# Substitutions in a minibinder against 5-formyltetrahydrofolate cyclo-ligase

The target is 5-formyltetrahydrofolate cyclo-ligase from Kangiellaceae: MNEAVAQKHYLRTRIKHERLTLTKPFMERAALALLGHASEAKLIEDHHSIAFYLPTRGEISCMPMIEYALKLGKKCYVPKIYPNKKRGMWFLPYSGKESVKEGAFGILEPTSPISKAVRPSELDIIFMPLVAFDLKGNRLGMGGGYYDTVLANIPKHEQPKLIGLAYNLQQVRDIPQEKWDIQMDAVITPSNYRLFDRKPKTPTKPTLTPKP

The starting design is a minibinder of 67 residues: SMSKKEIRDELIEQLMKLEEMEMNEELEEALVKAGYSEEQTKKILKEHMKAVDAAELRVVKELERLQ

Here is the predicted structure of the unmutated complex.
């Protein structure tokens, strides 16, 4: 088995379980710290079309950030994943709790029709979940490759700012990278907002799978 | 006899299979066909995901003992 593949599966499982042991008060404080850092850097105030995510399975919550963005009249979007491979992941409008429903696996999904989807080039910022990150700006996702796929083949001048959201415990020393893996422009943790010197990757082929 | 690398590879393969089972769409479909309510289906799937999580944790602990 390839060593990078083995390490990625180990990291995904180890960090997922560490994250799932966090207490509710700790998670709530972490979510507010993210808002604090984002607001201090004016990441929401200075942009118009912003993608977030609906946190699930121990992901750090960006819900206070979404609520703040909605209060400021920003256009907010969240991903919906269509498991059949022809549809992939789409960014759909989010306008509040009434614009989502809970699926069978406990994941909140937007109720907006796919005809309302926007392309990543129409977004100023994408706030992304992750399992692990390193200080080079590499991220490890849940293995679906959805962000890497949806961001493939976008010219650099049309790319949104890519910002990961994570707990401090999700920092690791090195994440094995493929040439098609998307790097981040920054990460926000409860401790700080860290910028990276992101370099565009070779575009991802449509049939690449995140099967590691 | 198996090397440490071969044992590690088998444990990683177990994790890969468990990850595929976490969001078990086949189980969801079977429960719906069997007439379970939406609430019953969600409860059963939640318990299934919890069982998968427990199995994953055991495998990770075994991997850490190999070091």
């Amino acid at each position: 088995m390839n060593e990078a593949v083995a390490q990625k599966h180990y990291l995904r499982t180890r960090i997922k379980h560490e994250r799932l042991t966090l207490t509710k008060p700790f998670m709530e404080r972490a979510a507010l710290a993210l808002l604090g850092h984002a607001s201090e850097a004016k990441l929401i105030e200075d942009h118009h079309s912003i993608a977030f995510y609906l946190p699930t399975r121990g992901e750090i919550s960006c819900m206070p950030m979404i609520e703040y963005a909605l209060k400021l009249g920003k256009k907010c979007y969240v991903p919906k994943i269509y498991p059949n491979k022809k549809r992939g992941m789409w960014f759909l409008p989010y306008s509040g709790k009434e614009s989502v429903k809970e699926g069978a696996f406990g994941i909140l999904e937007p109720t907006s029709p796919i005809s309302k989807a926007v392309r990543p080039s129409e977004l100023d910022i994408i706030f992304m979940p992750l399992v692990a990150f390193d200080l080079k700006g590499n991220r490890l996702g849940m293995g679906g490759g959805y962000y890497d796929t949806v961001l493939a083949n976008i010219p650099k001048h049309e790319q949104p700012k890519l910002i990961g959201l994570a707990y401090n415990l999700q920092q690791v020393r090195d994440i094995p990278q493929e040439k098609w893996d998307i790097q981040m422009d920054a990460v926000i943790t409860p401790s700080n907002y860290r910028l990276f010197d992101r370099k565009p990757k070779t575009p991802t082929k449509p049939t690449l799978t995140p099967k590691p | 006899s198996m090397s440490k690398k071969e044992i590690r590879d088998e444990l990683i393969e177990q994790l890969m299979k468990l990850e595929e089972m976490e969001m078990n769409e086949e189980l969801e479909e079977a429960l719906v066909k069997a007439g379970y309510s939406e609430e019953q289906t969600k409860k059963i799937l939640k318990e299934h995901m919890k069982a998968v999580d427990a199995a994953e944790l055991r495998v990770v602990k075994e991997l850490e003992r190999l070091q």

Much of the site lies along the target's N-terminal helix. The binder's first helix meets target Met1, Glu3, Ala6, His9 and Thr13, while its third runs past target Tyr10, Thr13, Lys16 and His17. Nearby, target Arg57, Ala104, Phe105 and Ile107 form a patch shared by the binder's first loop, its second helix and part of its third.

The structures and the changes in binding described here all come from computation rather than experiment. Each design makes its substitutions in the template, the best binder so far, which is initially the starting design.

(1) With leucine in place of Ile12, predicted binding is far weaker. In the first helix, isoleucine rests against target Met1, Ala6 and His9, whereas leucine misses His9. Binder Asp9 also loses its hydrogen bond to the backbone of target Met1 and approaches the like charge of target Glu3. The altered branching may therefore disturb the seating of this helix.

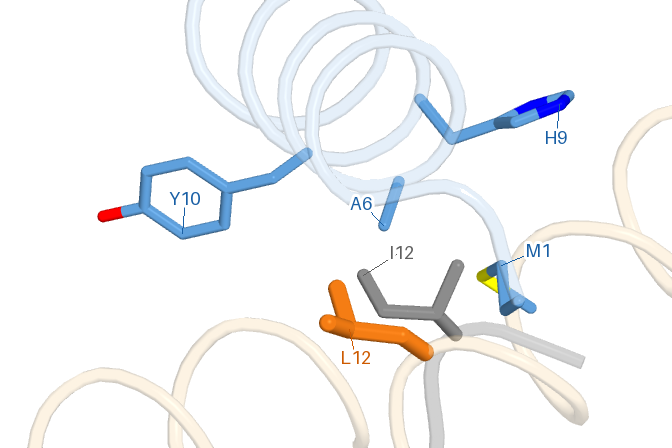
Leucine (orange) in place of Ile12 (gray), with target Met1, Ala6, His9 and Tyr10 in blue. The close-ups each come from a single predicted structure, whose polar contacts are dashed; some don't hold up in repeat predictions, and the text doesn't count them.

(2) A design with glycine in place of Asp9 and serine in place of Glu19 ranks lower. These first-helix positions give up their hydrogen bonds to target Met1 and His9, respectively, and binder Arg8 loses its salt bridge with target Glu3. Shorter reach and glycine's poor helix propensity are plausible causes, but the substitutions cannot be judged separately.

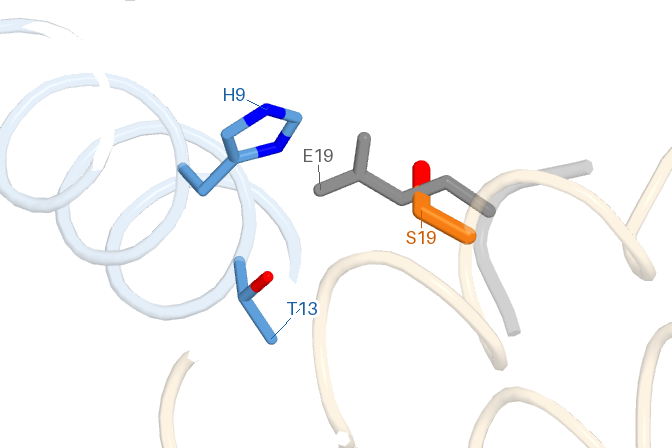
Serine in place of Glu19, with target His9 and Thr13.

(3) Valine in place of Glu19, combined with phenylalanine in place of Leu45, is far inferior by the score. In the template, Glu19 hydrogen-bonds to target His9, and Leu45 in the third helix lies against target Ala104 and Phe105. The new binder cannot be placed reliably on the target, so no contacts are available to explain the loss.

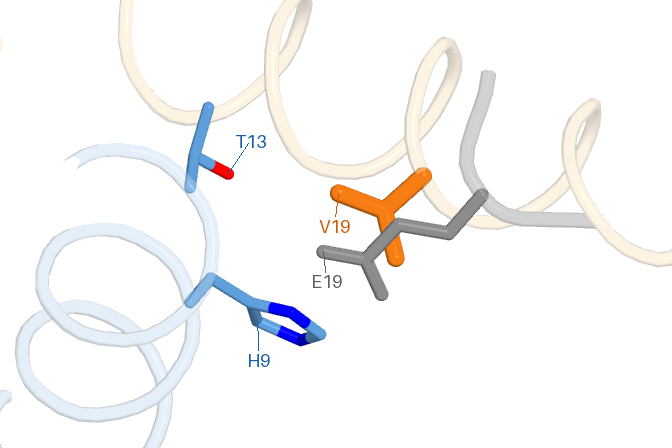
Valine in place of Glu19, with target His9 and Thr13.

(4) Tryptophan in place of Glu20 is predicted to weaken binding. Neither side chain at this first-helix position touches the target consistently, and the contacts leave the result unexplained.

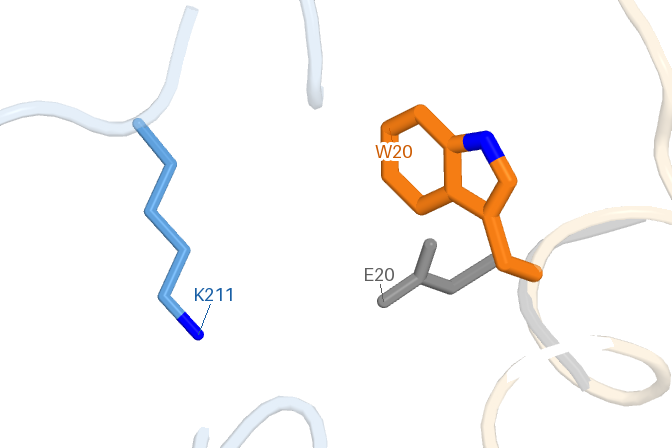
Tryptophan in place of Glu20, with target Lys211.

(5) With glutamate in place of Leu45, predicted binding is stronger, and this design becomes the template. Leucine offers only nonpolar contact with target Ala104 and Phe105. Glutamate still lies against Phe105 and also hydrogen-bonds to its backbone, which probably helps to anchor the third helix. Binder Lys42 gains a salt bridge with target Glu102 and binder His48 reaches target Phe105, although binder Glu22 loses its salt bridge with target Arg57.

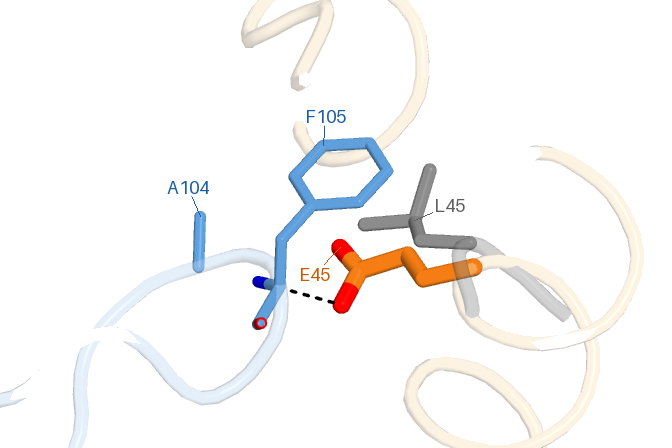
Glutamate in place of Leu45, with target Ala104 and Phe105.

(6) A design with glutamine in place of Glu56 and leucine in place of Val60 ranks higher, and both third-helix substitutions pass into the template. Glutamine keeps the contact with target Thr13 and the hydrogen bond to target His17 but, being neutral, forfeits the salt bridge with target Lys16. Valine touches target Thr13 and Arg14, and the longer leucine reaches target Tyr10 as well. This comparison alone cannot divide the credit.

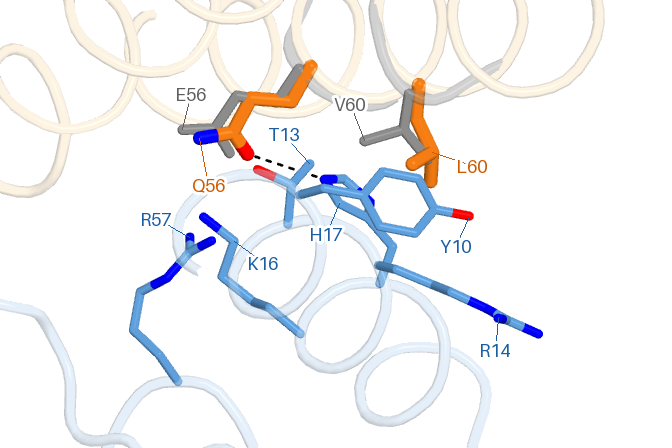
Glutamine in place of Glu56 and leucine in place of Val60, with target Tyr10, Thr13, Arg14, Lys16, His17 and Arg57.

(7) Glutamate in place of Gln56 leaves predicted binding about the same, and the template keeps glutamine. The salt bridge with target Lys16 returns without evident benefit. Because this reversal retains Leu60, it suggests that the preceding gain comes mainly from the leucine and its broader packing on the target helix.

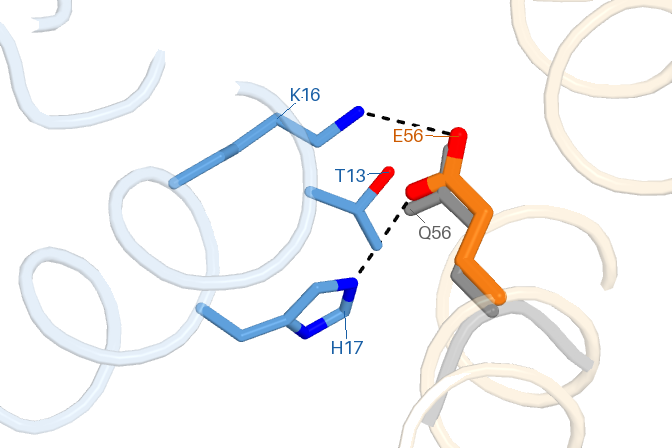
Glutamate in place of Gln56, with target Thr13, Lys16 and His17.

(8) Isoleucine in place of Leu57 ranks about level with the template and is not adopted. Both isomers lean on target His17 from the third helix, so branching seems to matter little here.

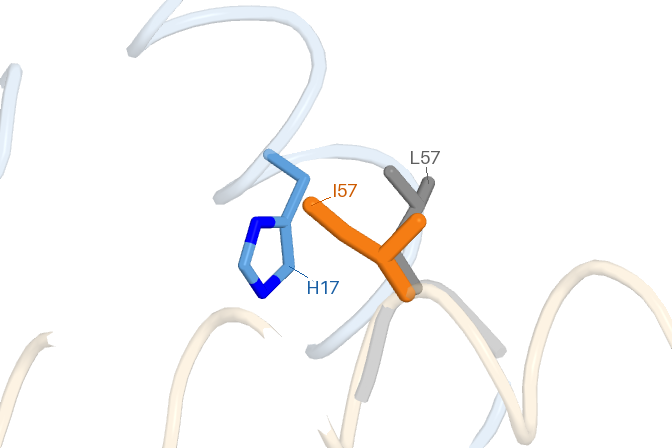
Isoleucine in place of Leu57, with target His17.

(9) With asparagine in place of Met23, predicted binding is essentially unchanged, and methionine stays. From the binder's first loop, methionine contacts target Arg57, Phe105 and Ile107. The smaller, polar asparagine still meets Phe105 and Ile107, suggesting that the Arg57 contact is dispensable.

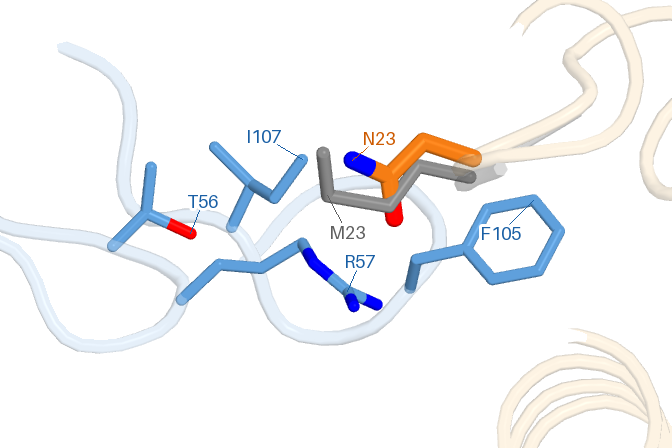
Asparagine in place of Met23, with target Thr56, Arg57, Phe105 and Ile107.

(10) Proline in place of Glu45 is predicted to weaken binding greatly. Proline remains against target Phe105 but loses the hydrogen bond to its backbone. It also lacks the amide hydrogen needed within a helix, so the penalty may reflect distortion of the binder as well as the missing bond.

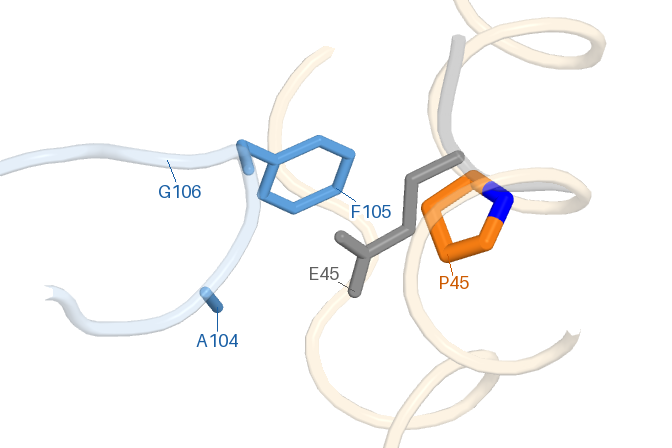
Proline in place of Glu45, with target Ala104, Phe105 and Gly106.

(11) Leucine in place of Met23 is roughly equivalent by the score, and the template stands. Leucine reproduces methionine's contacts with target Arg57, Phe105 and Ile107, as is reasonable for a nonpolar side chain of similar size.

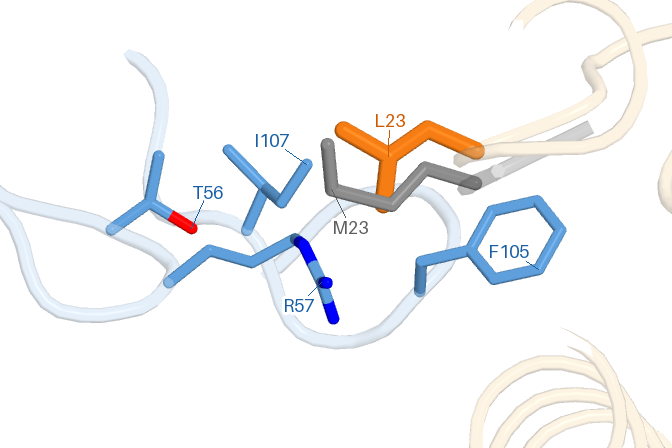
Leucine in place of Met23, with target Thr56, Arg57, Phe105 and Ile107.

(12) A design with alanine in place of Glu28 and threonine in place of Val59 ranks about the same, and neither substitution is kept. In the second helix, Glu28 rests on target Ala104, whereas alanine only grazes that residue and target Phe105. Position 59 in the third helix has no lasting target contact with either side chain. Both positions appear peripheral.

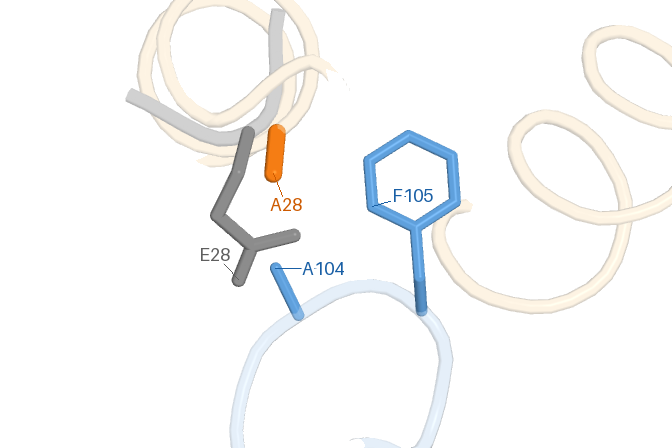
Alanine in place of Glu28, with target Ala104 and Phe105.

(13) Leucine in place of Glu25 makes little difference to predicted binding and is not carried forward. This second-helix glutamate merely brushes target Pro83, Asn84 and Phe105, while leucine settles against Pro83. Added nonpolar contact at this margin apparently contributes little.

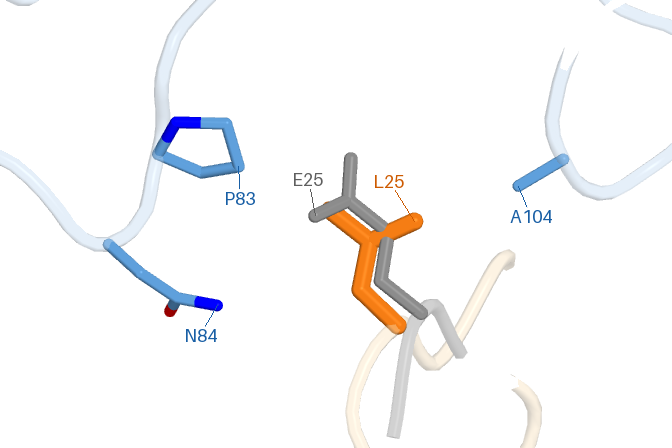
Leucine in place of Glu25, with target Pro83, Asn84 and Ala104.

(14) With serine in place of Leu57, the design ranks alongside the template, which keeps leucine. Serine scarcely reaches target His17, so packing from this position seems unnecessary. Binder Ile12 also loses contact with target His9, as in designs 12 and 13, which argues that this loss alone does not explain design 1.

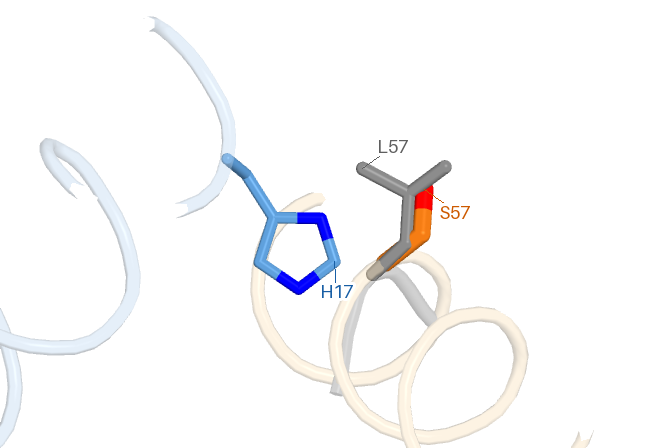
Serine in place of Leu57, with target His17.

(15) Glutamate in place of Asp53 is neither superior nor inferior by the score, and aspartate remains. Either acid, projecting from the third helix, touches target His17 and forms a salt bridge with target Arg57. The longer glutamate also reaches target Leu20. Elsewhere, binder Glu19 pairs with target Arg12 while binder Glu64 loses its hydrogen bond to target Tyr10, so gains and losses may cancel.

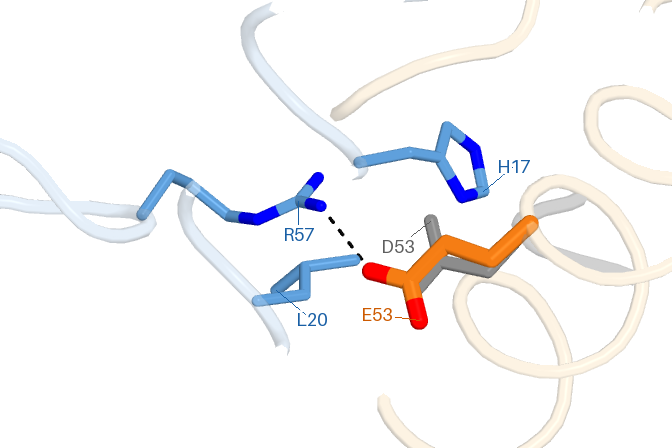
Glutamate in place of Asp53, with target His17, Leu20 and Arg57.

(16) A design with tryptophan in place of both Lys5 and Met23 ranks far lower. Position 5 in the first helix only skims the target before and after. Trp23 keeps contact with target Phe105 but loses target Arg57 and Ile107. The salt bridge from binder Lys42 to target Glu102 also disappears, as does the hydrogen bond from binder Glu45 to target Phe105. The bulky indole at position 23 may unsettle this patch, although neither substitution is tested alone.

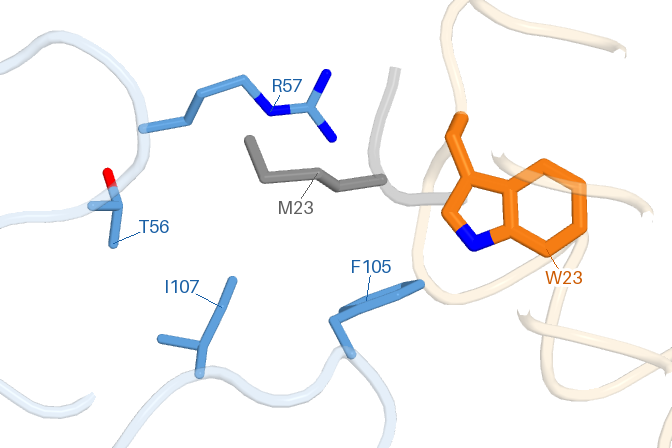
Tryptophan in place of Met23, with target Thr56, Arg57, Phe105 and Ile107.

The best binder overall is design 6, carrying Glu45, Gln56 and Leu60: SMSKKEIRDELIEQLMKLEEMEMNEELEEALVKAGYSEEQTKKIEKEHMKAVDAAQLRVLKELERLQ

It ranks far higher than the starting design, and its interface is predicted with confidence.

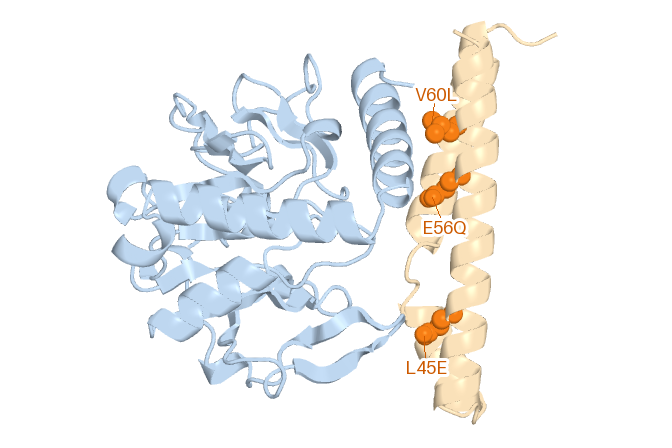
The final complex, with the target in pale blue, the binder in pale orange and side chains that differ from the start as orange spheres.

Against this target, the predictions favor a binder that engages both the N-terminal helix and the Phe105 patch. Binder position 45 is best served, among the residues tried, by a glutamate that hydrogen-bonds to the backbone of target Phe105. Position 60 appears to benefit from a nonpolar side chain long enough to span target Tyr10, Thr13 and Arg14. In the binder's first helix, the predictions favor keeping Ile12 and probably the hydrogen-bonding Asp9 and Glu19, although these acids are altered only in paired substitutions.

Other binder positions allow more latitude. Position 53 accepts either acid opposite target Arg57, position 56 accepts glutamine or glutamate beside target His17, and position 23 accepts methionine, leucine or asparagine. The substitutions tried at positions 25, 28, 57 and 59 make little difference. The predictions argue against leucine at position 12, tryptophan at 20 and proline at 45, and against pairing Gly9 with Ser19, Val19 with Phe45, or Trp5 with Trp23 in the binder.